An isoleucine sits among the charged side chains of a helical stretch in our target, an ester cyclase from Chloroflexota, offering a nonpolar foothold in a largely polar site. Facing it is a 76-residue minibinder. Every structure here is computed, and every change in binding is predicted rather than measured.

Target sequence: MRIETNRAIARYVAEAVWNQGRLDVIDEVFAPGFVNHDPSAHQVRNAKALKRWIERLRIAFPDMHMTIEDLIAEHDRVVVRWKWTGTHTGFYGSIPPSYNAVTLHGVTIERFVEGKIAEAWWSYDGSAMMLQIGAFPVAMEAGR

Starting binder: MEKFTEEELAEIARIKKGLSERKKAAKEADDDELASRLQHELEVLKARLSGYRSGDLSPSYVIESLREEHPEILAQ

This is the structural model for those sequences.
């Protein structure tokens, strides 16, 4: 019962939050004190930061889409293997549109408490988006 | 469907105006990076209003996020 509910919540987050931009759903399905672990986006530590991060992605990639490729649930954990795609047609911070297509693959593990997401761990290539849009880090940009 | 209060509408207008004026000044100063960052902030504002109109975002999300991000404009 709980495993099927947790799987359903993981699917709902992908569709409502990531694919539709319904960021208030995060408040509905994430536990108070939610903790996020993303080594490629260390500032994204909590629900508020996650909302802003997804919002930033959706502005830069208005056609972005998260596809669940595998969804494995056991006990209080759900493992999501995902594919994320988008076309860089908006500003990504100060980076103007490159119009390049981006594909990322990754895995997220979610820990549930009483049917809400309490903790998440992200594993994906954090530099892949920047590489694909042609925006390489430049040491000479330290002043801006 | 929830709606913005008169005060919230006024705050949104002040933020949009403030960001637009700062972007214009950045362009006049040839500060391309600042102008791009301010353009991004205007795109964020536009996207939040679009999400509100579509029902994807609540008015409270829109106004609270803007208040957090632009306190200096609202303090004027």
């Amino acid at each position: 019962m709980r495993i099927e509910t947790n799987r359903a919540i993981a699917r709902y987050v992908a569709e409502a939050v990531w694919n539709q931009g319904r960021l208030d759903v995060i408040d509905e399905v994430f536990a108070p004190g939610f903790v996020n672990h993303d080594p490629s986006a260390h500032q994204v530590r909590n629900a508020k930061a996650l909302k802003r991060w997804i919002e930033r992605l959706r502005i830069a990639f208005p056609d972005m889409h998260m596809t669940i490729e595998d969804l494995i649930a056991e006990h209080d954990r759900v493992v999501v293997r995902w594919k994320w795609t988008g076309t860089h047609t908006g500003f990504y911070g100060s980076i103007p549109p490159s119009y390049n297509a981006v594909t990322l693959h990754g895995v997220t593990i979610e820990r549930f408490v009483e049917g809400k997401i309490a903790e998440a761990w992200w594993s994906y290539d954090g530099s892949a988006m920047m590489l694909q849009i042609g925006a390489f880090p430049v040491a000479m940009e330290a002043g801006r | 469907m929830e709606k913005f209060t008169e005060e919230e509408l006024a705050e949104i207008a002040r933020i949009k105006k403030g960001l637009s004026e700062r972007k214009k000044a950045a362009k006049e100063a040839d500060d391309d990076e600042l102008a791009s960052r301010l353009q991004h902030e205007l795109e964020v504002l536009k996207a939040r209003l679009s999400g509100y109109r579509s029902g994807d975002l609540s008015p409270s999300y829109v106004i609270e996020s803007l208040r957090e991000e632009h306190p200096e404009i609202l303090a004027q």

The isoleucine is target Ile59, and the binder's second helix lays Glu43 and Val44 against it. On that same binder helix, Ser36, His40 and Arg48 meet target Ser94, Arg56 and Glu55. The following loop rests on target Arg22 and Leu23, and the third helix contributes Tyr61, Glu68 and Glu69. Each step mutates the reference, the best design so far, which is initially the starting binder. Mutated residues always belong to the binder.

Step 1 changes Ser36 to Thr, His40 to Gln and Glu43 to Trp, altering the partners of target Ser94, Arg56 and Ile59. Predicted affinity stands far below that of the reference. The variant cannot be placed reliably on the target. Tryptophan may be too bulky here, but its effect is mixed with the others.

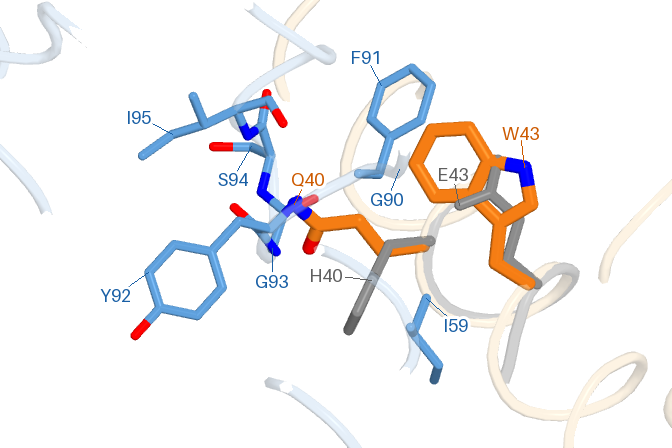
Glu43 to Trp and His40 to Gln near target Ile59, Phe91 and Ser94, with old side chains gray, new ones orange and target residues blue. In every panel, a dashed line is a polar contact in that particular model; some don't hold up in repeat predictions, and the text doesn't count them.

Step 2 changes Asp56 to Leu and Leu57 to Ile, in the loop resting on target Arg22 and Leu23. Compared with the reference, this binder shows a large predicted loss of affinity. No dependable binding geometry emerges. Losing a polar group beside the arginine, or moving the side-chain branch at 57, could spoil the fit.

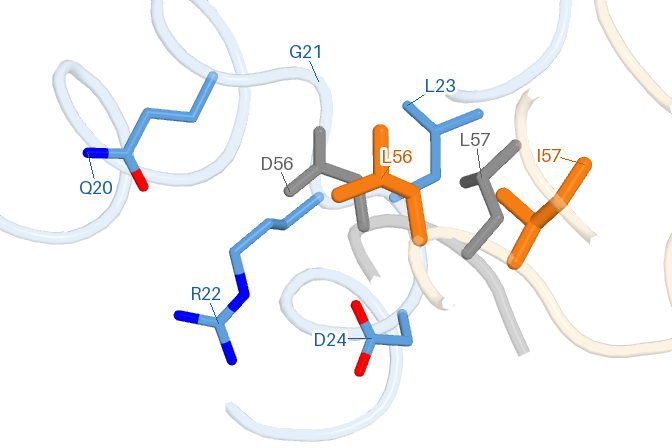
Asp56 to Leu and Leu57 to Ile, with target Arg22, Leu23 and Asp24.

Step 3 changes Gln39 to Asp, Asp56 to Ser and Ser58 to Asp. Gln39 has no stable partner, Asp56 lies against target Arg22, and Ser58 grazes target Asp24. With these in place, modelled binding falls. The binder shifts: Ser56 hydrogen-bonds to target Arg58, Leu57 leaves target Leu23 for Glu55 and Ile59, and Glu68 loses its salt bridge to target Lys48. Binder Glu64 also approaches the like-charged target Asp24, so the new contacts probably fail to repay the move.

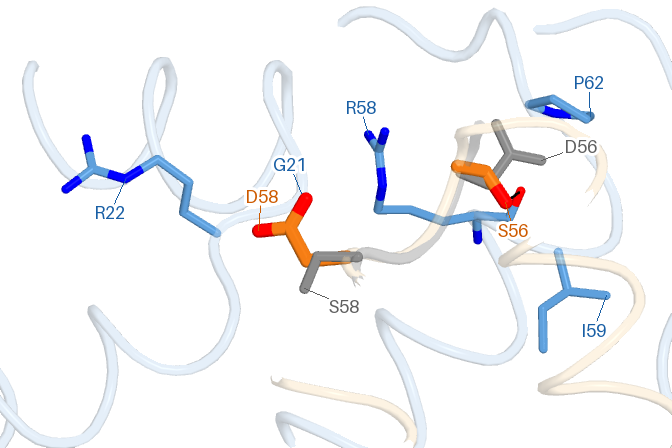
Asp56 to Ser and Ser58 to Asp, with target Arg22, Arg58 and Pro62.

Step 4 changes Arg37 to Glu and Val44 to Arg on the second helix. Arg37 makes no lasting contact, while Val44 presses on target Ile59. Computed affinity ends up far below the reference's. There is no trustworthy complex to inspect, but a long, charged side chain is plausibly a poor substitute for valine against isoleucine.

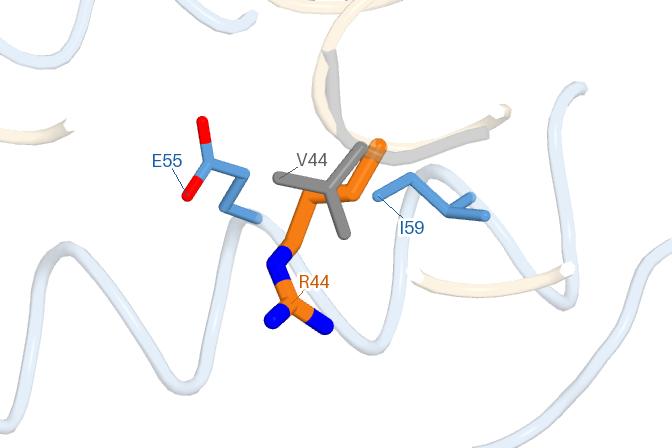
Val44 to Arg, with target Glu55 and Ile59.

Step 5 changes only Arg48 to Tyr. The arginine forms a salt bridge with target Glu55, though it also lies near the positive target Arg52. The variant shows a large loss of predicted affinity, and its placement is uncertain. We can infer that pairing with Glu55 outweighs the nearby repulsion, or that a rigid ring fits badly here.

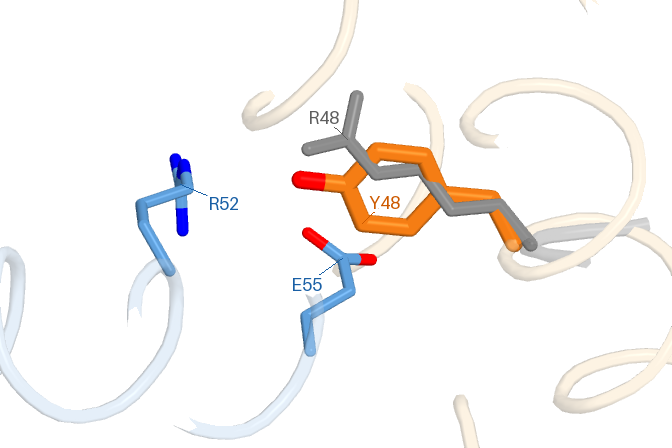
Arg48 to Tyr, with target Arg52 and Glu55.

Step 6 changes Asp31 to His and Glu68 to His. Asp31 sits in a loop without a regular target partner, whereas Glu68 pairs with target Lys48. With both histidines present, predicted binding falls sharply. No convincing complex forms in the model. Histidine, being mostly neutral, would probably not sustain the salt bridge.

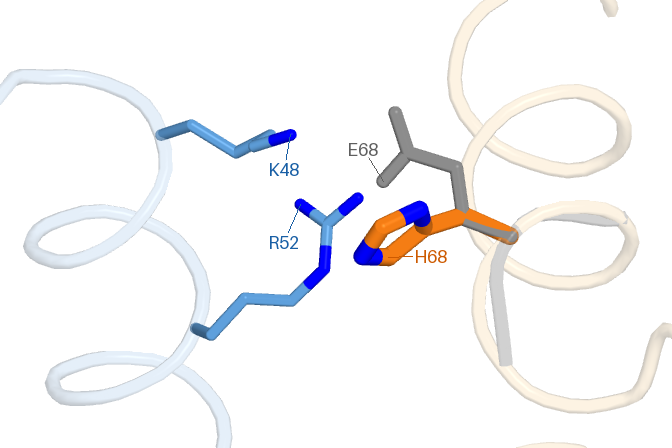
Glu68 to His, with target Lys48 and Arg52.

Step 7 changes Glu33 to Gln, Arg37 to Thr and Glu69 to Tyr. Only Glu69 engages the target consistently, through a salt bridge to its Arg52. Expected affinity stands far below that of the reference, with no well-defined docking. The removal of that charge pair is one possible cause.

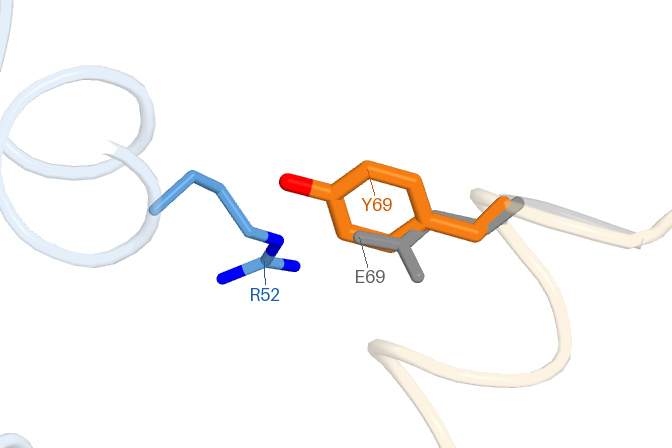
Glu69 to Tyr, with target Arg52.

Step 8 combines Glu69 to Tyr with Ala47 to Ile, at a second-helix position that just brushes target Ile59. Relative to the reference, the binder shows a large computed loss of affinity, and its position is unresolved. Suspicion falls on the tyrosine shared with step 7, although neither step isolates it.

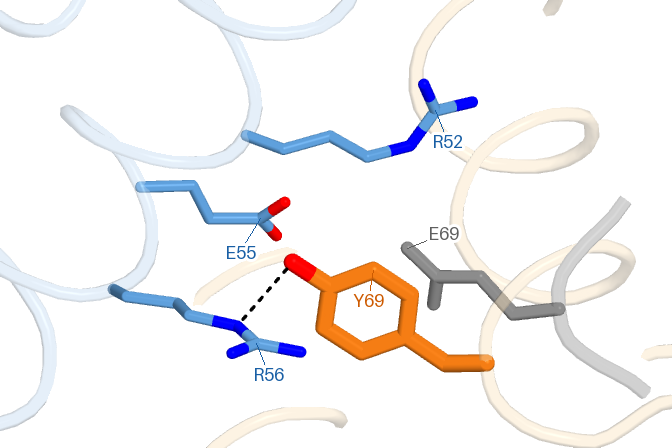
Glu69 to Tyr, with target Arg52, Glu55 and Arg56.

Step 9 changes Asp31 to Lys, Ser36 to Thr and Tyr61 to Trp. Ser36 touches target Ser94, and Tyr61 nestles against target Leu23, Asp24 and Lys51. With these mutations, modelled binding drops steeply. No reliable contacts can be read. The larger ring may not fit, though Thr36, also present in step 1, could contribute.

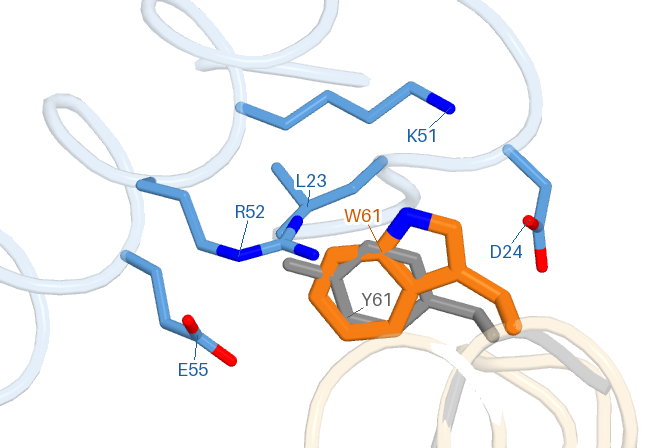
Tyr61 to Trp, with target Leu23, Asp24 and Lys51.

Step 10 changes the unpartnered Asp31 to Tyr, and Tyr61 to Asn at that same patch around target Leu23. Predicted affinity lies far below the reference's, without a settled binding geometry. Both a larger and a smaller residue at 61 now accompany losses, which suggests that tyrosine's shape suits the spot.

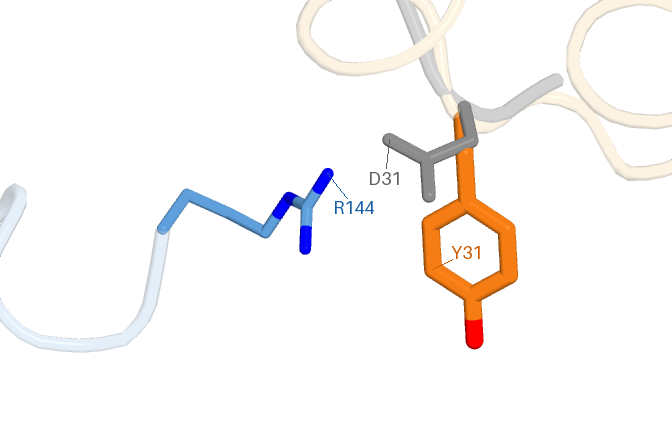
Asp31 to Tyr, with target Arg144.

Step 11 changes His40 to Phe and Asp56 to Thr, where the old residues lean on target Arg56 and Arg22. Compared with the reference, this binder shows a gain in predicted affinity. Phe40 keeps the Arg56 contact and also reaches Phe91 and Gly93 in a target loop, while Thr56 stays on Arg22. Nonpolar packing between the phenylalanines is a likely reason, but threonine may share the credit. This variant becomes the reference.

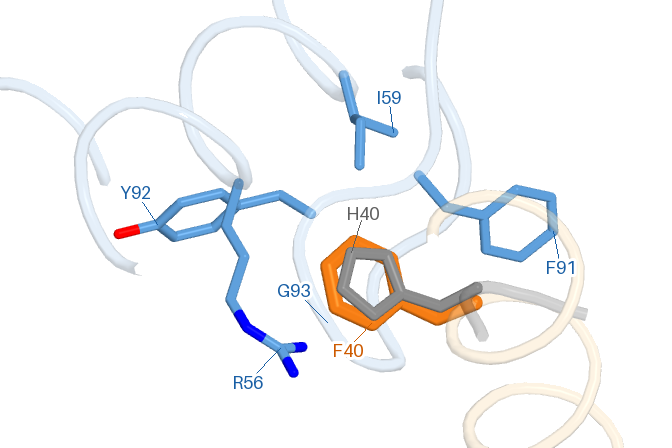
His40 to Phe, with target Arg56, Ile59, Phe91 and Gly93.

Step 12 changes Arg37 to Phe and Lys46 to Gly. Arg37 now skims target Ser94, and Lys46 has no persistent contact. With the pair in place, computed binding falls. Phe37 meets target Gly93 and Ser36 gains target Phe91, but Tyr61 loses a contact that the reference makes with target Arg52. Glycine may also destabilize the second helix.

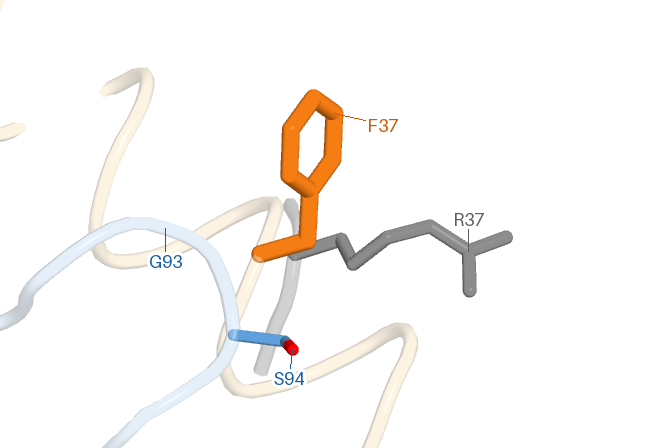
Arg37 to Phe, with target Gly93 and Ser94.

Step 13 pairs Arg37 to Phe with Ile63 to Met, at a third-helix position that does not regularly meet the target. Modelled affinity stands below that of the reference. Phe37 only grazes target Ser94, and Ser36 again gains target Phe91. These contacts do not explain the decline, though Phe37 is common to both steps.

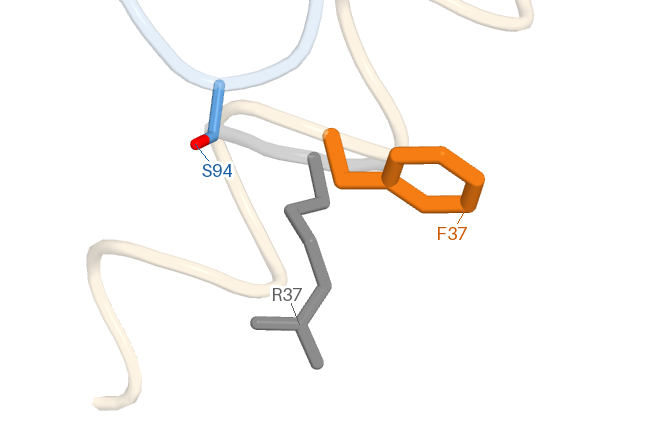
Arg37 to Phe, with target Ser94.

Step 14 changes Ser36 to Ala, Ser54 to Lys and Glu69 to Asp. Ser36 sits on target Ser94, Ser54 lacks a stable partner, and Glu69 now bridges target Arg52 and Arg56. The binder shows a predicted gain in affinity over the reference. Ala36 keeps its neighbour, Lys54 finds none, and Asp69 pairs with Arg52 alone, while Tyr61 loses its hold on that arginine. Nothing in these contacts accounts for the gain. All three mutations carry forward.

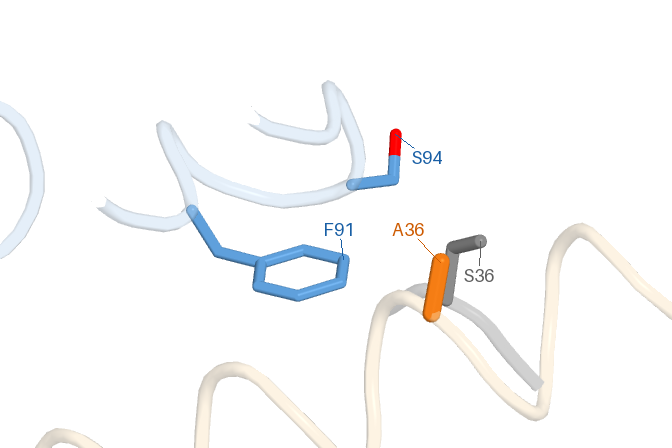
Ser36 to Ala, with target Phe91 and Ser94.

Step 15 changes Arg37 to Lys and Arg48 to Glu. The former residue lightly touches target Ser94, and the latter lies against target Glu55 in a salt bridge. With these in place, expected binding falls sharply, leaving no credible arrangement. Glutamate might attract target Arg52, but it would repel Glu55. Together with step 5, this suggests that Glu55 is the partner to satisfy.

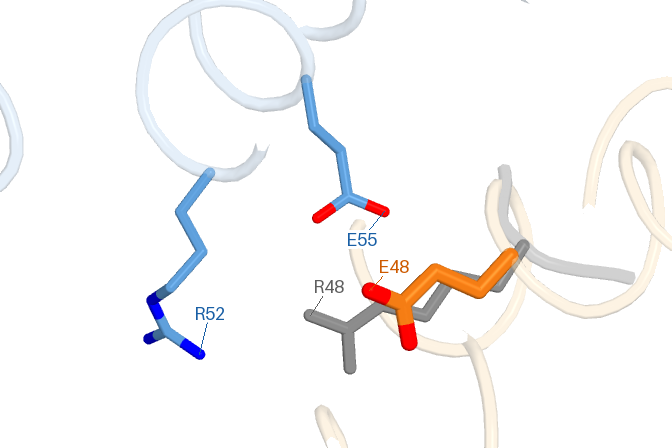
Arg48 to Glu, with target Arg52 and Glu55.

Step 16 changes Pro59 to Arg and Glu68 to Asp on the third helix. Pro59 has no lasting contact, while Glu68 now pairs with target Lys48 and Arg52. Computed affinity stands above that of the reference. Asp68 retains the salt bridges without resting against Lys48, and Arg59 gains no partner. The shorter acid may give up less flexibility on binding, or replacing proline may adjust the helix. Both mutations are kept.

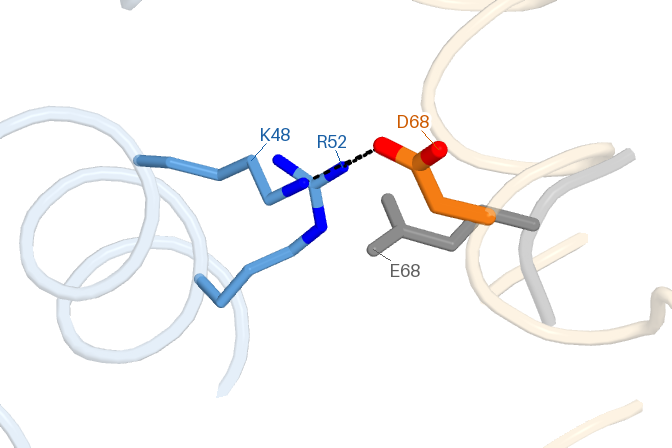
Glu68 to Asp, with target Lys48 and Arg52.

Step 17 changes Ser58 to Arg and Glu64 to Ala. Ser58 now hydrogen-bonds to target Asp24 through both backbone and side chain, and Glu64 has no regular partner. Against the reference, the variant shows a large loss of predicted affinity. Arg58 forms salt bridges with target Asp24 and Glu28, but the serine's hydrogen bonds are gone. Flexible charge pairs may anchor the loop less well, although Ala64 could also matter.

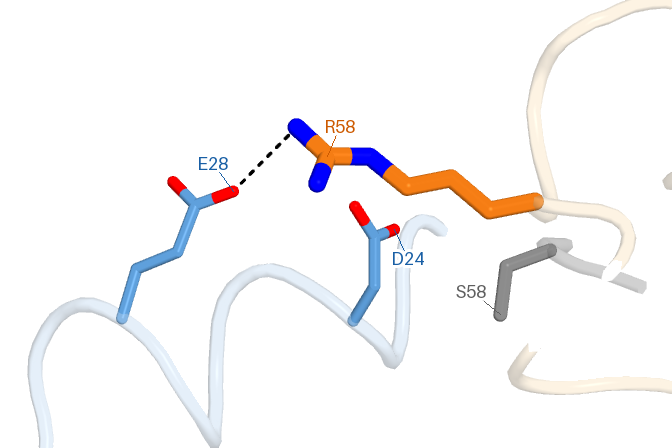
Ser58 to Arg, with target Asp24 and Glu28.

Step 18 changes only Glu43 to Asp, where the glutamate by now scarcely reaches target Ile59. With this mutation in place, predicted binding rises. Asp43 brushes target Ile59 and Phe91, while binder Ala36 and Arg37 settle onto target Phe91 and Ser94. Binder Ala47 parts from Ile59, and Asp69 loses its salt bridge to target Arg52. The shorter side chain probably lets the second helix lie closer to the target loop. The mutation is kept.

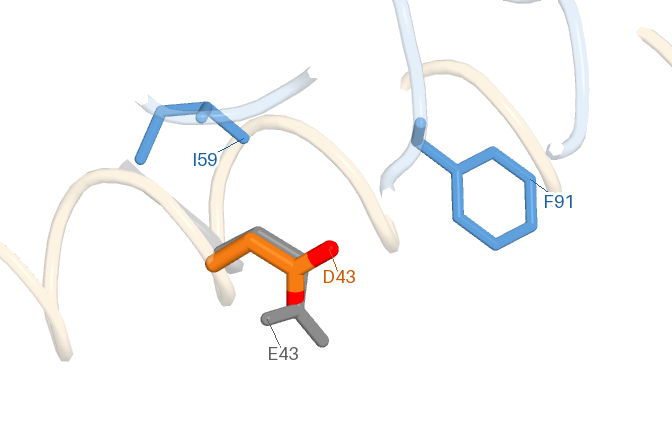
Glu43 to Asp, with target Ile59 and Phe91.

That variant is the best overall, with predicted binding far better than the starting binder's. It carries Ser36 to Ala, His40 to Phe, Glu43 to Asp, Ser54 to Lys, Asp56 to Thr, Pro59 to Arg, Glu68 to Asp and Glu69 to Asp.

Final binder: MEKFTEEELAEIARIKKGLSERKKAAKEADDDELAARLQFELDVLKARLSGYRKGTLSRSYVIESLRDDHPEILAQ

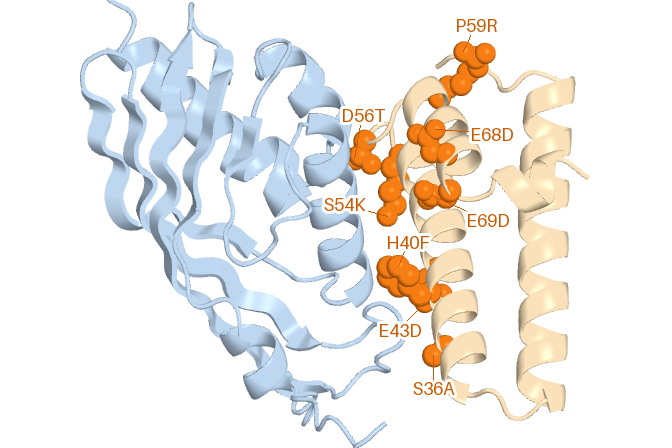
The whole final complex, with the target pale blue, the binder pale orange and side chains that differ from the start as orange spheres.

What does this target want from a binder? Around its Ile59 and Phe91, the predictions favor close nonpolar packing, supplied by phenylalanine at binder position 40, valine at 44 and a small residue at 36. Alongside them belongs a short acid at 43, the only gain traced to a single mutation. In the binder loop, they favor threonine at 56 against target Arg22, leucine at 57 against target Leu23, and serine at 58 to hydrogen-bond with target Asp24.

Along the target's charged helix, the favored partners are binder Arg48, which pairs with target Glu55, and binder Tyr61, which hydrogen-bonds to the same glutamate while lying against target Leu23, Lys51 and Arg52. An acid at binder position 68 serves target Lys48 and Arg52.

The predictions argue most directly against replacing binder Arg48. With less certainty, because these mutations come in combinations, they disfavor aromatic rings at 37, 43 and 69, arginine at 44 or 58, resizing Tyr61, and removing the charge at 68.